# A minibinder against a plasmid stabilization protein

The target was a plasmid stabilization protein from Flavobacteriaceae, or possibly one domain of it. Its site combined a strand available for backbone pairing with a helical surface carrying both hydrophobic and charged side chains.

Target sequence: MVKVIWRKGALDHLNKNYNHIKKDSLQSANKVRDTIFDMAEALKDQPTIYPLDKYRKNNKGDIRAFEKFSLRVAYQVTKTEIRIIRVRHTSRDPLDY

Starting minibinder, 93 residues: NKDKALYLALLFINGYKSLGGEKTPKMDEILENNAEKILESGAYEEIKDENYAWLIKYKGKKVGLEKGKKDDEVKFPVTDDLKELVKEIVKNN

The two are predicted to dock like this:
């Protein structure tokens, strides 16, 4: 059984994005956060649905990413876990990691 | 604080989905508002538990974030207490 685990840094960025959008629209902020959260939690059912993360240096075939609502979410697939490791806004210069 | 309100909202969203609830923008807003109200009211007690990164007791129910394998990791568990709180929120809104 694969479980979804969140790195706190990734959650922190998701929360920062939520609070930023909320200044303009609570409804939009909720939609973005909830959709990203739901897409990440659903990865346990389809771990390899998204492509390998091109920003991950020396990616050994286990770090993947998806983009939605101008957020890029990177995750690691292991035998027992989906680890949500990075959330970044796509309008920022992406840093290799 | 602000992060805790968002964590509680995400717990409620997981609980609602587990109960087979239809996700709509309106229902997500209701769950978020209730999470904010609970934390703003201060009518909850924070509890220490070795398996939880953050745990509160509200109306006799315990809800929180479980620890992952590493110190900076968390999970959003769906417990019976969480489901009961979500059922009450849905019933009252």
């Amino acid at each position: 059984m694969v479980k979804v685990i969140w790195r706190k840094g990734a959650l922190d960025h998701l929360n920062k994005n939520y609070n930023h959008i909320k200044k303009d629209s609570l409804q939009s902020a909720n939609k973005v956060r909830d959709t990203i959260f739901d897409m990440a939690e659903a990865l346990k059912d389809q771990p390899t649905i998204y492509p390998l993360d091109k920003y991950r240096k020396n990616n050994k075939g286990d770090i993947r990413a998806f983009e939605k609502f101008s957020l890029r979410v990177a995750y690691q697939v292991t035998k027992t876990e989906i680890r949500i490791i990075r959330v970044r806004h796509t309008s920022r210069d992406p840093l290799d990691y | 604080n602000k992060d805790k309100a968002l964590y509680l909202a995400l717990l409620f969203i997981n609980g609602y989905k587990s109960l087979g609830g239809e996700k709509t923008p309106k229902m997500d807003e209701i769950l978020e508002n209730n999470a904010e109200k609970i934390l703003e009211s201060g009518a909850y007690e924070e509890i220490k538990d070795e398996n939880y990164a953050w745990l509160i007791k509200y109306k006799g129910k315990k809800v929180g974030l479980e620890k992952g394998k590493k110190d900076d990791e968390v999970k959003f568990p769906v417990t019976d207490d969480l489901k009961e709180l979500v059922k009450e929120i849905v019933k009252n809104n």

No binding experiments stand behind this account; the structures and outcomes alike are predictions. Each variant was compared with the parent sequence, meaning the best design up to that point.

## The second helix and the paired strand

After Glu32Thr, predicted affinity for the target was far higher. Glu32, in the binder's second helix, had lain against target Asn30 and formed a salt bridge with target Arg33. Threonine hydrogen-bonded to that arginine instead, while target Leu11 exchanged its contact with binder Tyr7 for one with Leu6. A short, neutral partner may have suited Arg33 better than a long, flexible acid. This variant became the parent sequence.

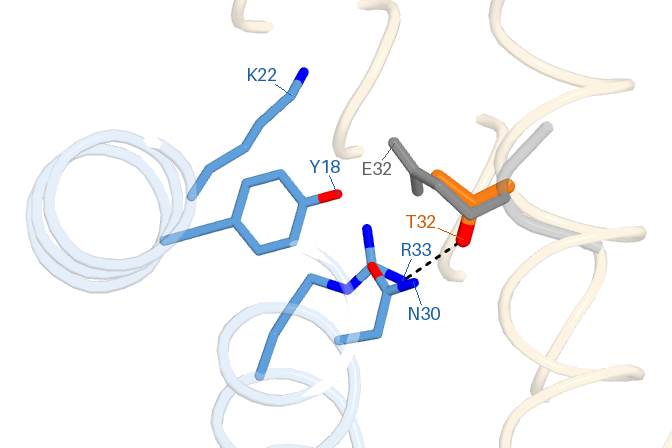
Glu32Thr, with the old side chain in gray, the new one in orange, and target Tyr18, Lys22, Asn30 and Arg33 in blue. These views use one predicted model apiece and draw its polar contacts as dashes; the description keeps to bonds found in a majority of the models.

Thr32Asp, when placed in the parent sequence, seemed unfavorable to modelled binding. Aspartate restored a salt bridge with target Arg33, but binder Leu6 lost target Leu11 and binder Glu29 lost target Leu26. Stripping water from a carboxylate is costly, and the charge pair may not have repaid that cost. Threonine stayed.

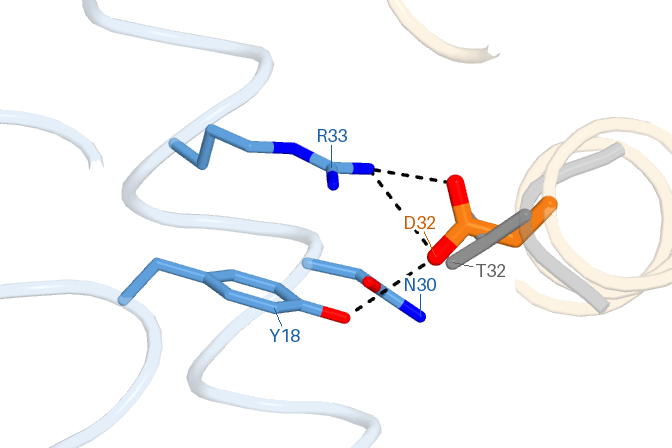
Thr32Asp beside target Tyr18, Asn30 and Arg33.

Computed binding strength for the variant combining Thr32Leu and Val74Ile was far lower than for the parent sequence. Leucine could not hydrogen-bond to target Arg33 and only grazed it. In the binder's third strand, Ile74 kept the backbone hydrogen bond to target Trp6 and added contact with target Leu11. The missing hydroxyl was a plausible cause, although the two changes were not separated. Neither was kept.

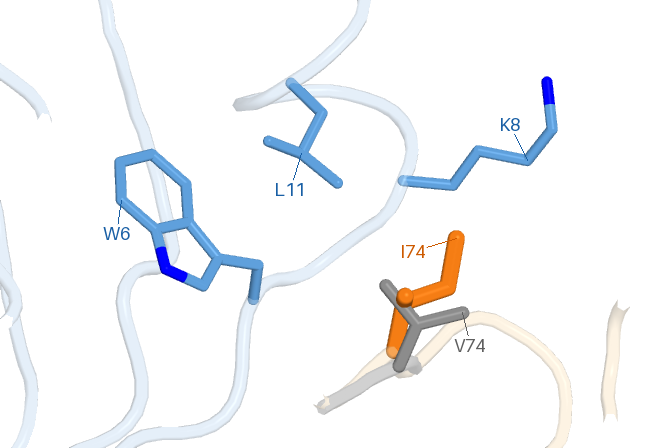
Val74Ile beside target Trp6, Lys8 and Leu11.

Consider Asp28His with Lys75Leu. Relative to the parent sequence, predicted affinity was neither raised nor lowered. In the second helix, histidine replaced an acid close to target Asp34 and hydrogen-bonded to that residue. On the strand, leucine removed a positive charge near target Lys3 and rested against both Lys3 and Ile5. Relieving these apparent repulsions brought no net benefit, perhaps because water already screened them, and the pair was set aside.

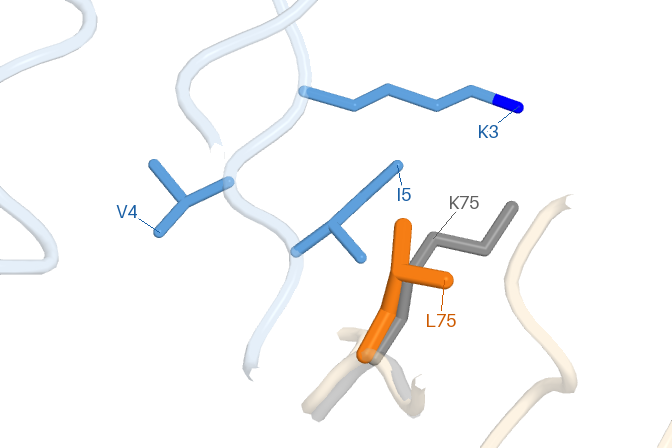
Lys75Leu beside target Lys3, Val4 and Ile5.

After Thr32Val, the expected affinity was far lower. Valine has nearly the shape of threonine, with a methyl in place of the hydroxyl. It lost the hydrogen bond to target Arg33 and scarcely reached the target, while other contacts held. This was the clearest sign that the hydroxyl itself mattered, and Thr32 remained.

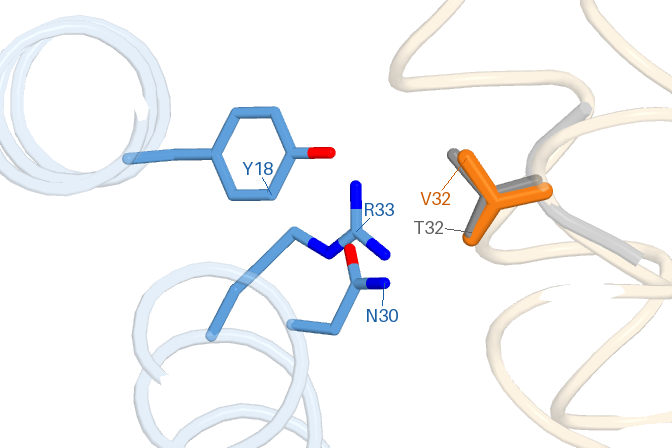
Thr32Val near target Tyr18, Asn30 and Arg33.

## The first helix

Asn14Leu appeared inconsequential for predicted binding. In the binder's first helix, both side chains lay against target Phe37, and with leucine the neighboring Ile13 lost contact with target Asp34. Extra hydrophobicity here seemed to offer little, and the change was not carried forward.

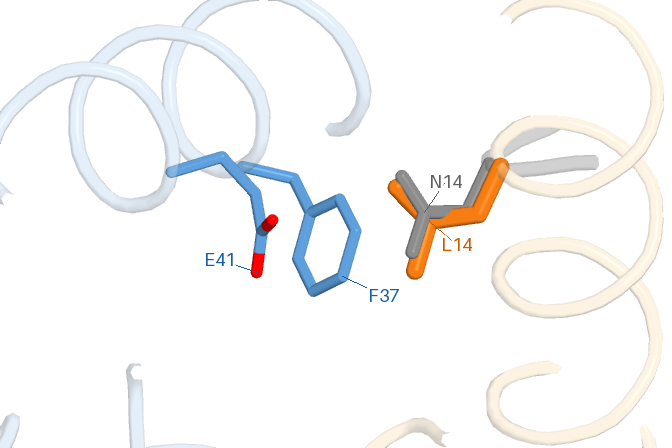
Asn14Leu beside target Phe37 and Glu41.

Modelled binding strength for the Leu6Gln variant was about level with the parent sequence. Leucine had touched target Leu11, Asn15 and Arg33. Glutamine traded Leu11 for target Tyr18 and added a hydrogen bond to Arg33, so polar gains may have balanced a hydrophobic loss. Leu6 was retained.

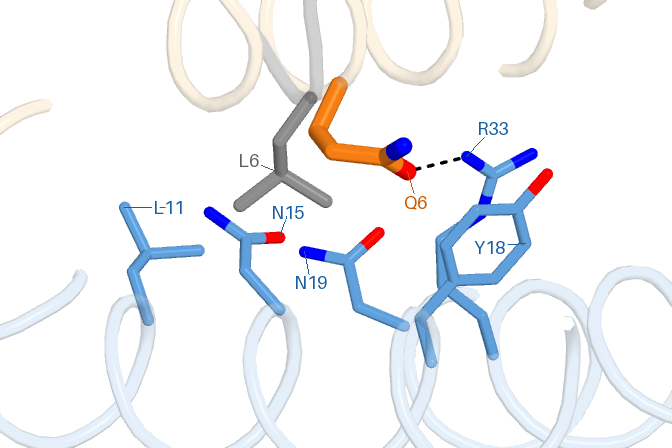
Leu6Gln among target Leu11, Asn15, Tyr18 and Arg33.

Take Asp3Pro together with Leu10Met. Computed affinity stayed about where it was. Proline removed an acid near target Asp12, and methionine kept leucine's contacts with target Arg33 and Phe37 while also reaching target Leu14. These apparent gains did not add up to an advantage, and the parent sequence stood.

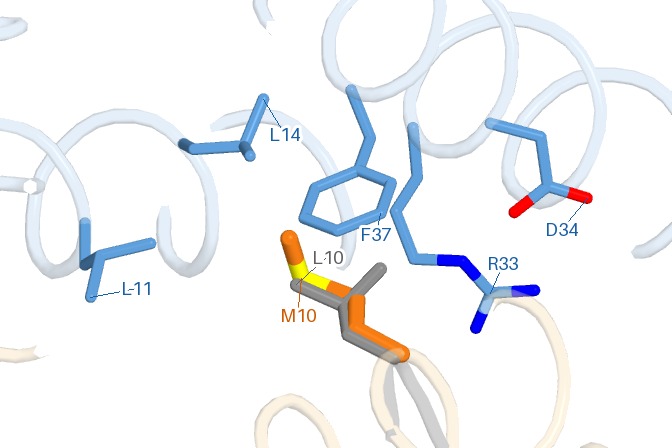
Leu10Met near target Leu14, Arg33 and Phe37.

## The loops flanking the third strand

After Phe76Trp, predicted affinity was far lower. This binder loop residue sat against target Trp6, Leu11 and Phe37 with either ring. With tryptophan, however, binder Leu6, Ile13 and Pro25 lost their respective contacts with target Leu11, Asp34 and Gln27. The larger indole may have fitted the hydrophobic patch only by shifting the binder's helices. Phenylalanine stayed.

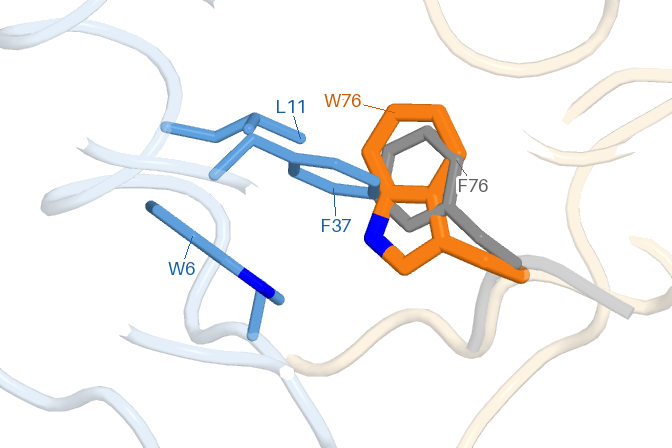
Phe76Trp against target Trp6, Leu11 and Phe37.

Gly68Leu, placed in the parent sequence, seemed strongly unfavorable to modelled binding. The loop glycine had only brushed target Ile5. Leucine settled against it, while binder Lys75 lost its own contact there. The new side chain may have displaced a neighbor, or strained a loop that needed glycine's backbone freedom. It was not kept.

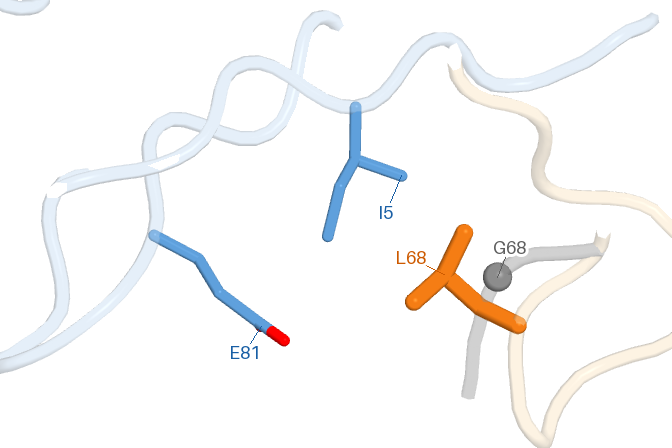
Gly68Leu near target Ile5 and Glu81.

## The target's acidic patch

Expected binding strength for the Lys17Tyr variant was similar to that of the parent sequence. Tyrosine, in the first helix, still touched target Asp38 but gave up lysine's salt bridge to it. That charge pair seemed replaceable, possibly because the ring's packing compensated. Lys17 remained.

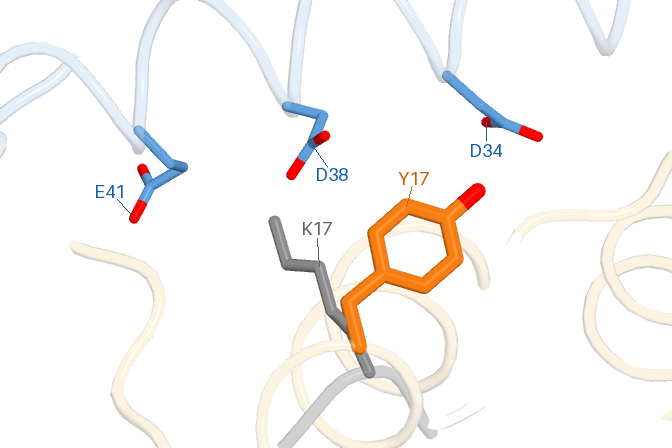
Lys17Tyr beside target Asp34, Asp38 and Glu41.

Consider Asn14Lys. Relative to the parent sequence, predicted affinity was raised. Lysine preserved the contact with target Phe37 and added a salt bridge to target Glu41. Since leucine had also touched the ring without benefit, the charged tip was the likely source of the gain. Lys14 joined Thr32 in the parent sequence.

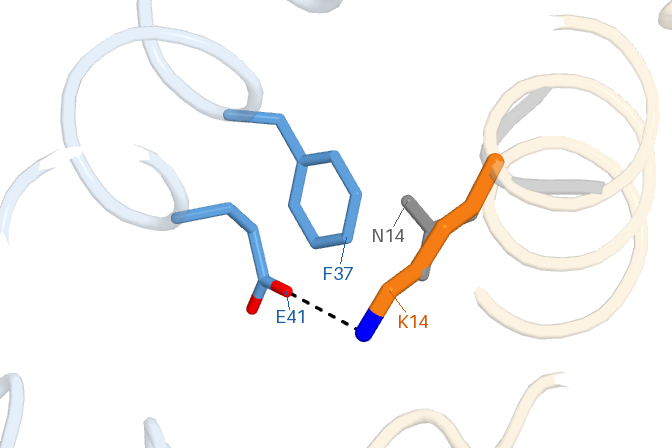
Asn14Lys beside target Phe37 and Glu41.

## Around target Leu11, Asn15 and Tyr18

After Leu6Asn and Val74Phe together, computed affinity was about the same. Asparagine gave up target Leu11 and hydrogen-bonded to target Arg33. Phe74 reached Leu11 while preserving the backbone pairing with target Trp6. The effects may have cancelled or each been small, and neither change was adopted.

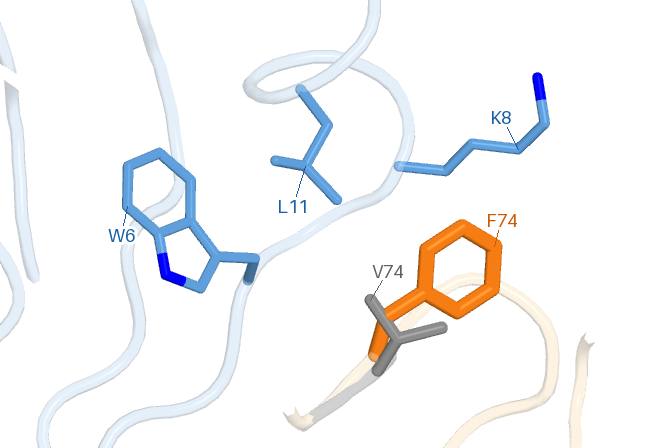
Val74Phe near target Trp6, Lys8 and Leu11.

The pairing of Lys14Asn with Thr32Tyr appeared highly unfavorable to predicted binding. Returning to asparagine removed the salt bridge to target Glu41. Tyrosine hydrogen-bonded to target Tyr18 and leaned on target Arg33, but lacked threonine's hydrogen bond to the arginine. The new contacts apparently could not make up for undoing both earlier gains, so Lys14 and Thr32 stayed.

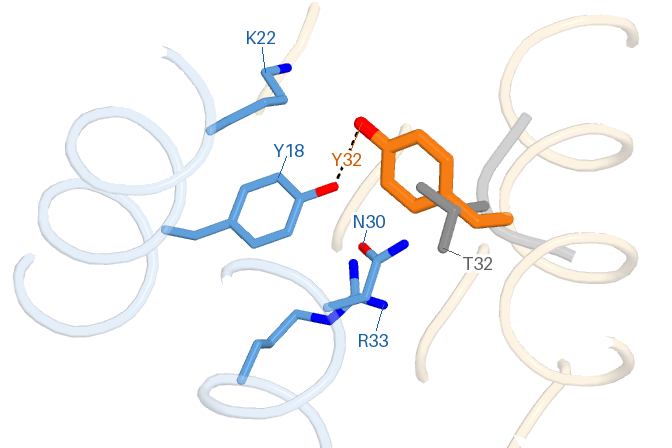
Thr32Tyr among target Tyr18, Lys22, Asn30 and Arg33.

Modelled binding strength for the variant with Lys69Tyr and Val74Met was roughly level with the parent sequence. Binder loop position 69 made only glancing contact with either side chain. Methionine kept the backbone bond to target Trp6 and extended to target Leu11, without evident benefit. Both changes were left behind.

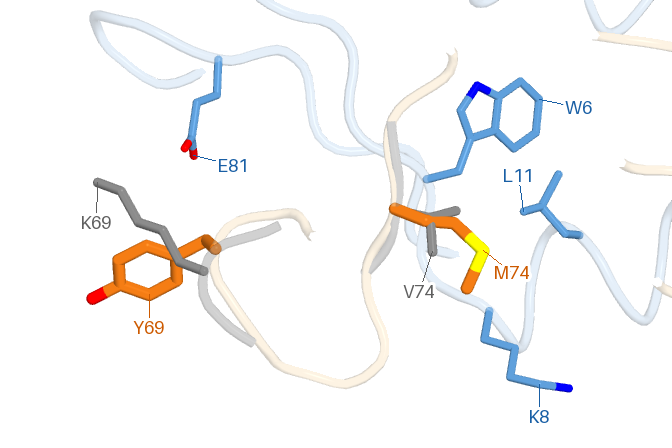
Val74Met and Lys69Tyr with target Trp6, Lys8, Leu11 and Glu81.

Now take Asn1Ser with Lys2Ser, at the binder's amino terminus. Predicted affinity rose above that of the parent sequence. Position 1 had no steady target contact before or after, and position 2 kept its backbone hydrogen bond to target Asn15. The contacts did not explain the gain, and neither serine could be credited alone. Both were carried forward.

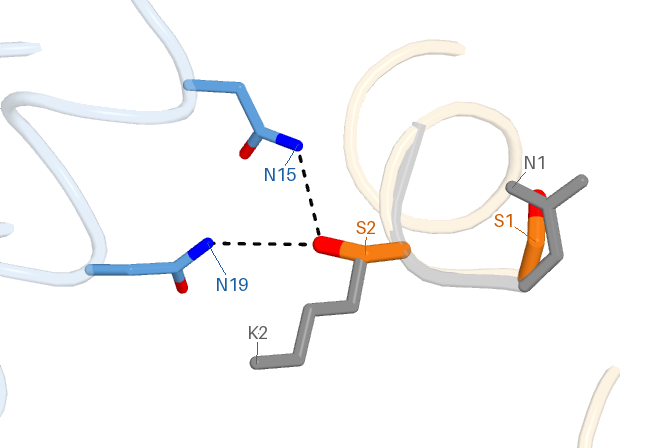
Lys2Ser and Asn1Ser with target Asn15 and Asn19.

After Val74Leu, expected affinity was essentially unchanged. Like valine, leucine paired its backbone with target Trp6 and lay against target Lys8, and it also reached target Leu11. This single change suggested that extra bulk added little to the strand pairing. Valine was retained.

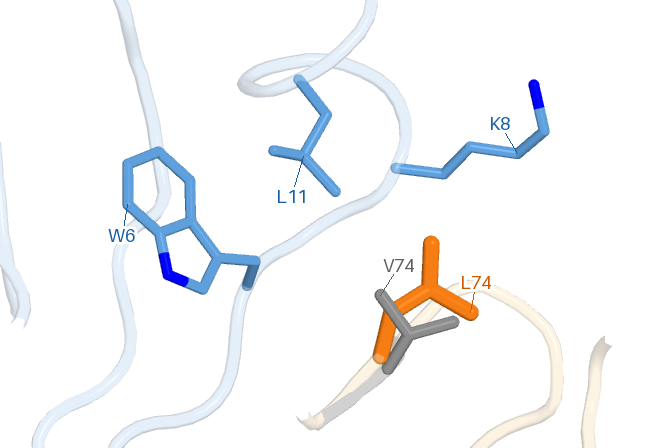
Val74Leu beside target Trp6, Lys8 and Leu11.

Leu6Tyr, introduced into the parent sequence, seemed unfavorable to computed binding. The ring gained target Leu14 and Tyr18 and hydrogen-bonded to the backbone of target Asn15. However, it lost target Leu11, and binder Ser2 lost its backbone hydrogen bond to Asn15. Because glutamine had been tolerated here, bulk was a likelier problem than polarity. Leu6 stayed.

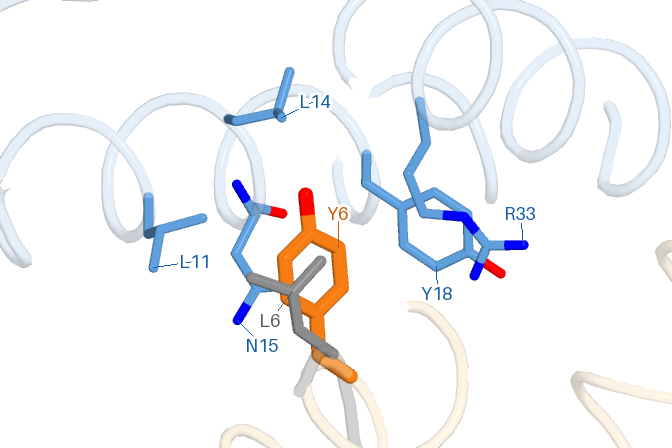
Leu6Tyr among target Leu11, Leu14, Asn15, Tyr18 and Arg33.

## The whole interface

The best design carried Asn1Ser, Lys2Ser, Asn14Lys and Glu32Thr. It was predicted to bind far better than the starting minibinder, and its interface was modelled with confidence.

Final sequence: SSDKALYLALLFIKGYKSLGGEKTPKMDEILTNNAEKILESGAYEEIKDENYAWLIKYKGKKVGLEKGKKDDEVKFPVTDDLKELVKEIVKNN

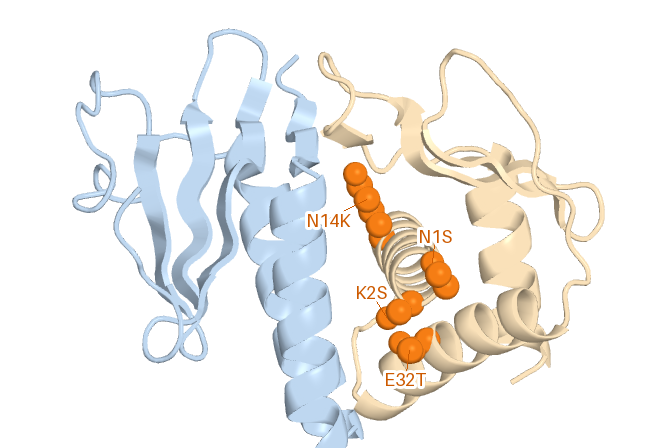
The final complex, with the target in pale blue, the binder in pale orange, and side chains that differ from the start as orange spheres.

The predictions favored threonine at binder position 32, offering a hydroxyl to target Arg33, and lysine at position 14, spanning target Phe37 and Glu41. They preferred phenylalanine at 76 against the target's Trp6, Leu11 and Phe37, glycine at 68, and, for unexplained reasons, a pair of serines at the amino terminus. Binder Leu6 and Leu10 lined the helical surface, while position 74 paired with the target strand through its backbone and accepted several hydrophobic side chains.

The same predictions argued against acidic or purely hydrophobic residues at binder position 32, and against added bulk in the form of tyrosine at 6, leucine at 68 or tryptophan at 76. Overall, they favored well-placed polar groups around a closely fitted hydrophobic patch over larger side chains that merely touched more of the target.